The target is a CopY-family transcriptional repressor from Bacteroidota, and the binder is a nanobody.

Target sequence: MEPRSLTRAEAEIMKILWQLGKAFIKDILAQMDDPKPAYTTVATFVRILEKKGIVAHNTYGNTHEFYPLISEQEYRKYEVQQLVENYFDNSVSNLVSFFMKDDNLKKSDLDDLAAFIEKNRSKS

Starting nanobody: EVQLQASGGGFVQPGGSLRLSCAASGSTFNTDFMGWFRQAPGKEREFVSAIHIIRGDISYYADSVKGRFTISRDNSKNTVYLQMNSLRAEDTATYYCAPPAAALFLNKDDYWGQGTQVTVSS

In silico complex, binder last:
């Protein structure tokens, strides 16, 4: 049923949880962009993530505080692996070439990538 | 990638108990949690339980197993256990141990190893 990546809504919630560390539903909702979804909509997505084992909760009296079971670093690694596999023929150099060739990417993103590549070239 | 070896499955009568174990090889824990998943015949893989690797006193359970299953860990052996009590026919499944990030791979059959078979039958 669940194929591979977080949906856009799920990923937005996870980004907020990674930033906050732990949160009640109202805290998650407060961090979301306008127009904000309904409380019940956020609660539904959090329960989906909980059923998947991506999020867990602590109970404090009659309320639940949620936190991620997966770190942002673990998720980023997974996403990069999927991107390289699916679109760049399992070749990191193809991914890097794509960024270096220019397109509509922000100049700051390209500069950051180039700096990281140059720095790490001297390590090998 | 970490290869996790689940063991301890078998045949058991309803109401019986089994203890599964999971030994990590290679990287020992680059995550805060370790967990158990299962797949019954004809069903999707689902989350069963997770435990915090460092604190050990923080554990989570799927609603369907809460009160019957207990996850625990042995730090000295890099091993996580799942004690399964009051087993029911619906607990029949292949059980897998994995970090919670495995939830991103539920439908990728080649991601999951062999697991350990638990069969609850009279």

Residues are numbered sequentially along each chain as shown. Everything below is computed, not measured: the structures are models, and each effect reported is a judgment drawn from how a prediction model rates the interface.

The first step was F33V, in CDR1. F33 packed against the target's L69, a greasy residue in a loop. Predicted binding of the variant was about on par with the starting design, which therefore stayed the working design. V33 only grazed L69, so the aromatic ring's contact probably contributed little here.

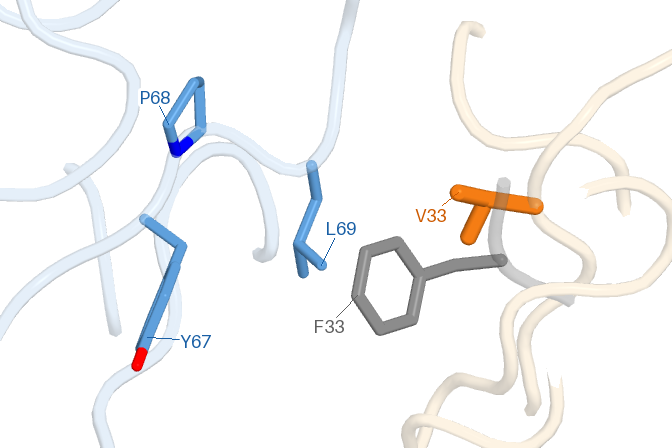
F33V in close-up, with the old side chain in gray, the new one in orange and the target's Y67, P68 and L69 in blue. Dashes in these pictures mark polar contacts in a single prediction; a bond that most other predictions lack is treated as absent in the text.

Next came N107K, near the end of CDR3, where N107 rested against the target's P3. The model classed this mutation as affinity-enhancing, and K107 was carried forward. The contact with P3 gave way to a light one with E2, and L104 of the binder now also touched the target's S5. A positive charge near the acidic E2 may be what helped.

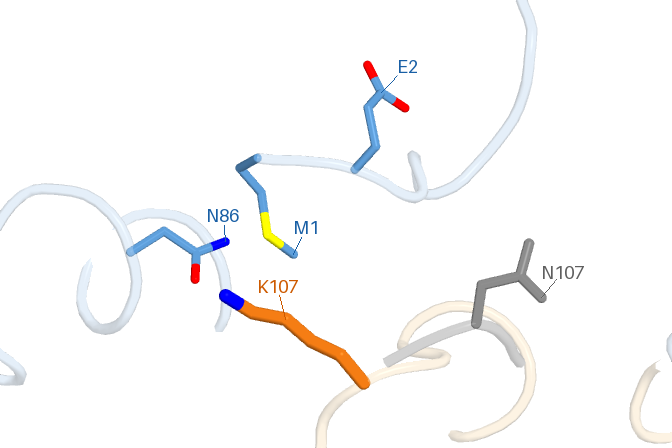
N107K, with the old binder laid onto the new pose and the target's M1, E2 and N86 drawn.

The third step, P100V, changed a CDR3 proline that packed on the target's L69. The variant's predicted binding was far weaker than that of the working design, and P100 was kept. The model no longer placed the binder with confidence, so there were no new contacts to read. Valine is greasy too, so loss of hydrophobic character does not explain the drop.

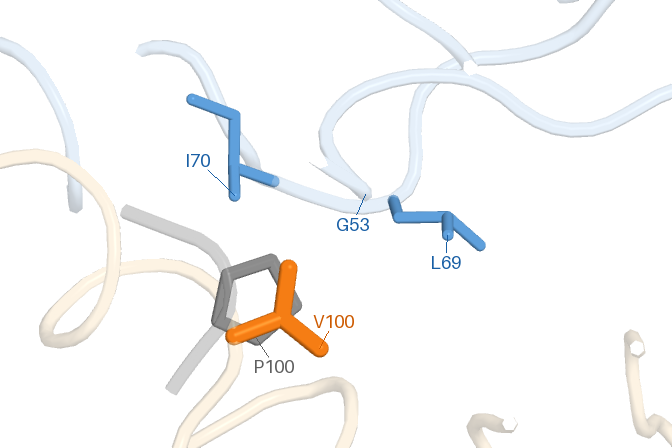
P100V, shown with the target's G53, L69 and I70.

N30R followed in CDR1. N30 sat loosely near the target's E74 and K77. Per the model, binding moved neither up nor down to any real degree, and N30 stayed. R30 found no lasting partner on the target, and the neighboring T31 lost its hydrogen bond to E74. With both an acidic and a basic residue nearby, an added positive charge had no clear advantage.

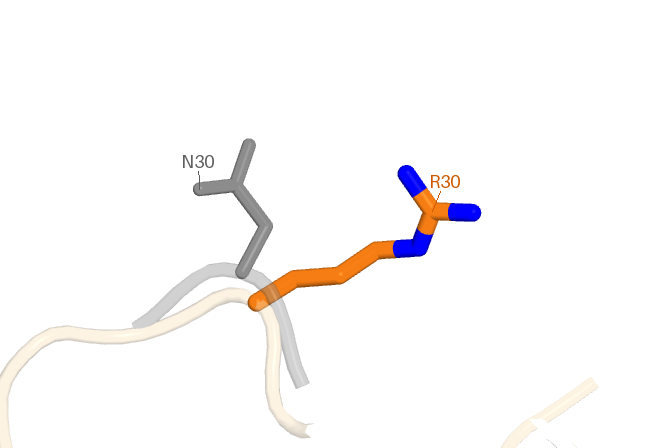
N30R, with the old binder laid onto the new pose and no target residue close enough to be drawn.

The mutation A101G, in CDR3, came next. The small A101 side chain nestled against the target's I70, E74 and Y78. Predicted binding showed a plain loss relative to the working design, so A101 was retained. The pose was again too uncertain to interpret. Glycine removes the methyl group that made these contacts and makes the loop more flexible, either of which could be to blame.

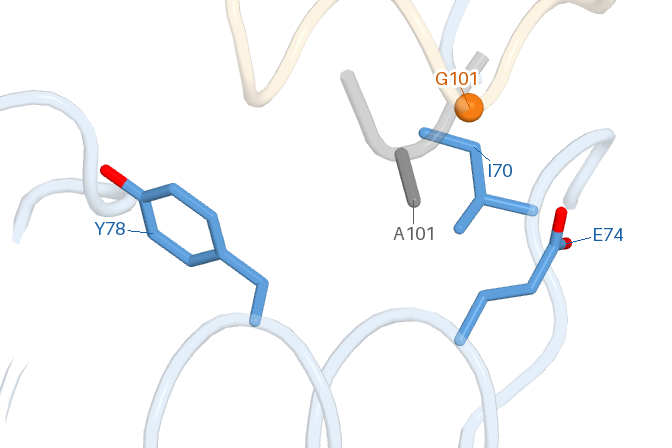
A101G, shown with the target's I70, E74 and Y78.

The next step was L104G. L104, also in CDR3, packed on the target's S5, L6 and Y75. The model classed the mutation as affinity-reducing, and L104 stayed. The binder shifted in its modelled pose: F105 picked up L6 and I70, and D63 hydrogen-bonded to H57, but the salt bridge from K108 to the target's E85 was lost. These gains apparently did not make up for the missing leucine side chain.

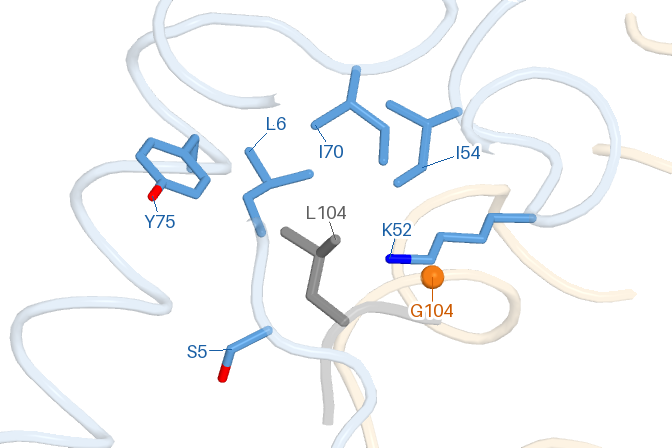
L104G, shown with the target's S5, L6, K52, I54, I70 and Y75.

A103N then altered a CDR3 alanine that lightly touched the target's K52. The variant's predicted binding was roughly on par with that of the working design, which was left unchanged. N103 packed on K52 and hydrogen-bonded to its backbone, while L104 let go of S5 and D32 came near E74, another negative charge. The new polar contact may have been offset by these changes.

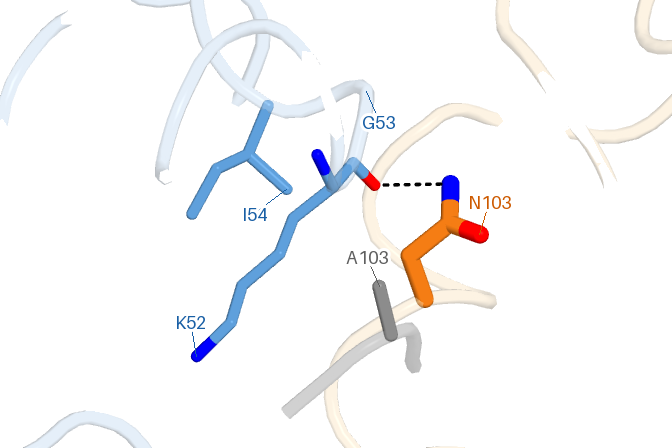
A103N, shown with the target's K52, G53 and I54.

With P99L, the change fell on a CDR3 proline that had no steady contact with the target. Per the model, binding moved sharply downward, and P99 was kept. No reliable pose came back. The contacts cannot explain this result; since proline is unusually rigid, P99 may matter for the loop's shape.

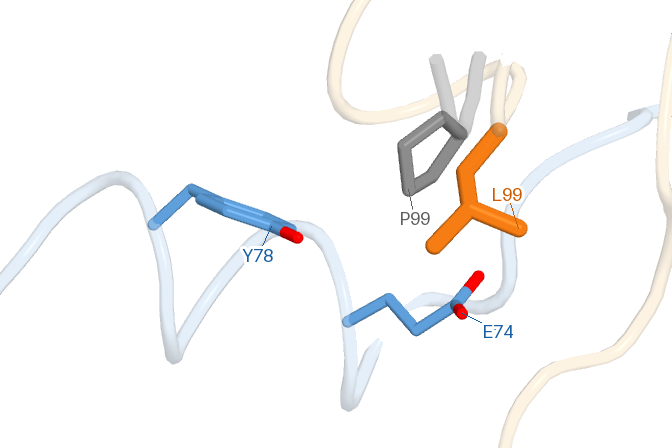
P99L, shown with the target's E74 and Y78.

L104D returned to the leucine that packed on the target's S5, L6 and Y75. Predicted binding fell far below that of the working design, and L104 stayed once more. The model could not settle on a pose. A negative charge is poorly suited to a spot beside the greasy L6, which probably explains why the predicted loss was larger than with glycine.

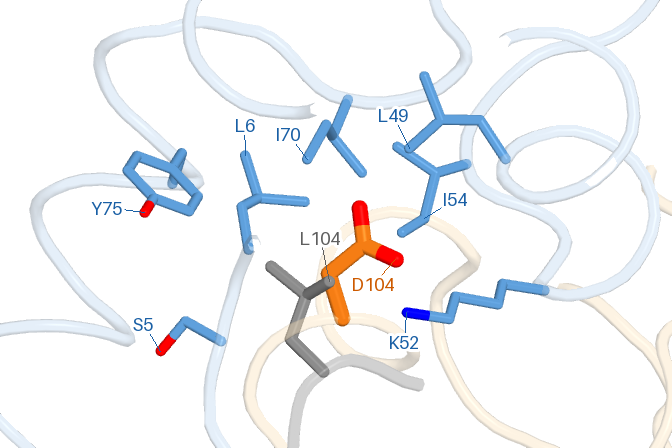
L104D, laid onto the earlier design's pose, with the target's S5, L6, L49, K52, I54, I70 and Y75 drawn.

The next mutation, A50D, was in CDR2, where A50 lightly touched the target's L69. The model classed it as strongly affinity-reducing, and A50 was retained. Once more, no trustworthy pose emerged. Placing a charge next to a hydrophobic leucine is the likely problem.

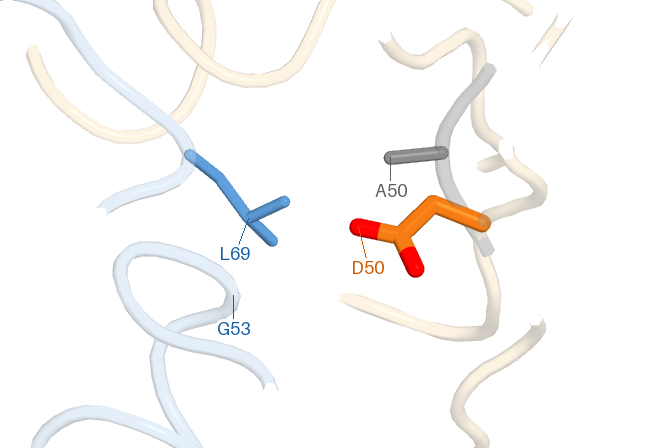
A50D, shown with the target's G53 and L69.

F105Y came next, in CDR3, where F105 packed on the target's Y78 and Q82. The variant's predicted binding was stronger than that of the working design, and Y105 was carried forward. It still packed on Y78 and gained a hydrogen bond to Q81, although T31 lost its bond to E74 and F47 traded L69 for K52. The tyrosine probably helped by keeping the aromatic ring while adding a polar group.

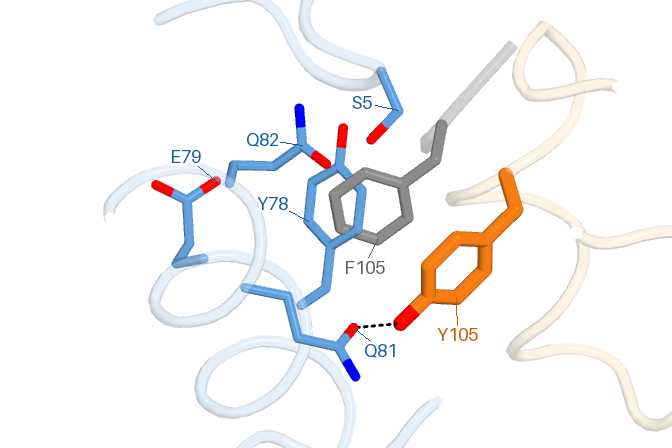
F105Y, shown with the target's S5, Y78, E79, Q81 and Q82.

P100K revisited the proline on L69, now alongside Y105. Per the model, binding moved downward, and P100 stayed. K100 formed a salt bridge with the target's E74, hydrogen-bonded to the backbone of L69 and packed on I70. Meanwhile, F47 lost K52 and A101 lost E74. The new charged contact evidently did not repay what was given up, perhaps because the surroundings are largely greasy.

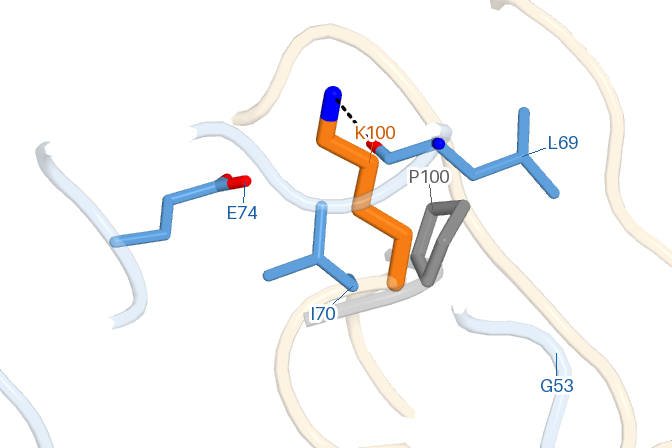
P100K, shown with the target's G53, L69, I70 and E74.

P100L then tried another side chain against L69. Predicted binding improved on the working design, and L100 was carried forward. It packed on L69 as the proline had, and Y60, in the framework, gained a hydrogen bond to Y67. An uncharged, greasy side chain suits L69, though that does not explain why valine had fared so badly before Y105 was in place.

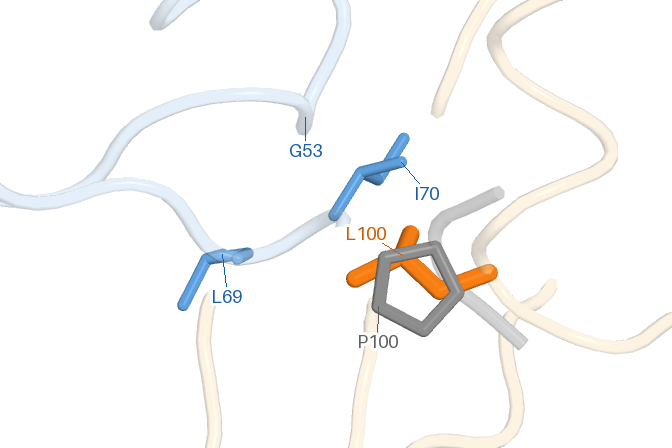
P100L, shown with the target's G53, L69 and I70.

L100A trimmed that new leucine, which packed on L69. The model classed the mutation as affinity-enhancing, and A100 became part of the working design. A100 still touched L69, and now F47 and A50 packed there too; Y60 exchanged its bond to Y67 for one to E50. The smaller side chain may have left room for these neighbors.

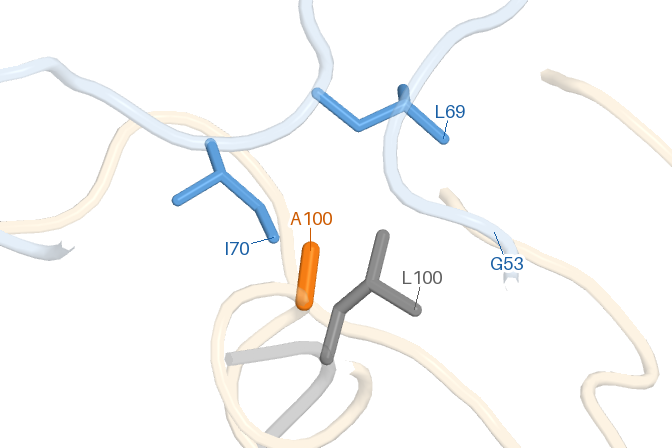
L100A, shown with the target's G53, L69 and I70.

Finally, N30G replaced the CDR1 asparagine, which lightly touched the target's E74. The variant's predicted binding was about on par with that of the working design, so N30 stayed. G30 hovered near S71, Q73 and E74, while A103 lost its contact with G53. A side chain that made so little contact was probably contributing little.

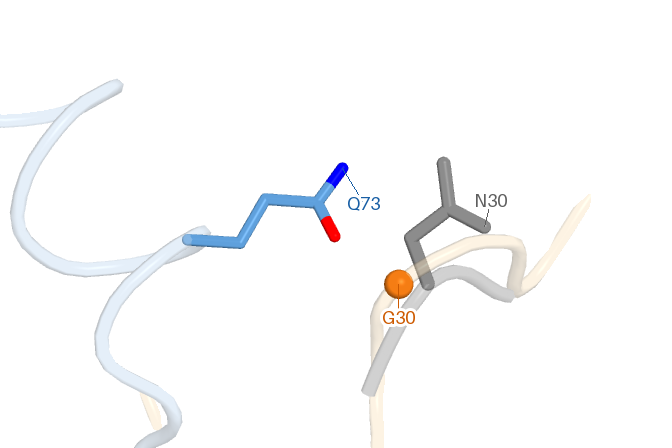
N30G, shown with the target's Q73.

The best design therefore carried P100A, F105Y and N107K relative to the start. Its predicted binding was far better than the starting design's, with moderate confidence in the modelled interface.

Final nanobody: EVQLQASGGGFVQPGGSLRLSCAASGSTFNTDFMGWFRQAPGKEREFVSAIHIIRGDISYYADSVKGRFTISRDNSKNTVYLQMNSLRAEDTATYYCAPAAAALYLKKDDYWGQGTQVTVSS

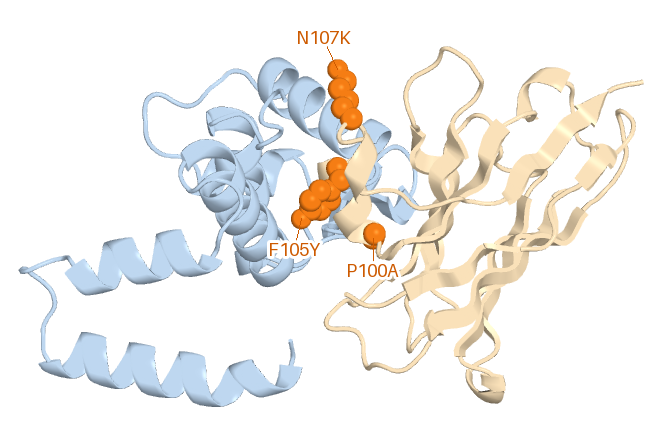
The whole final complex, with the target in pale blue, the binder in pale orange and the side chains that differ from the start as orange spheres.

For this target, the predictions favor a CDR3 that sets small and greasy side chains against L69, I70 and Y75, with polar groups toward the edges. Position 104 wants a leucine: glycine weakened predicted binding and aspartate did so severely. Position 105 favors tyrosine, which can pack on Y78 and reach Q81. At position 100, alanine did best against L69, while lysine lost ground despite its salt bridge. Valine's failure there came in an earlier background, so it is a caution rather than a rule. A101 is better left as alanine than cut to glycine, and P99 seems worth keeping even without a contact of its own. A50 should not become aspartate beside L69. A lysine at 107, near E2, is favored, and K108 pairs with E85 in the final model, though it was never varied. Positions 30, 33 and 103 tolerated the changes tried, so they look like places with freedom for other needs. The main thing to avoid is a charge buried among the target's greasy residues.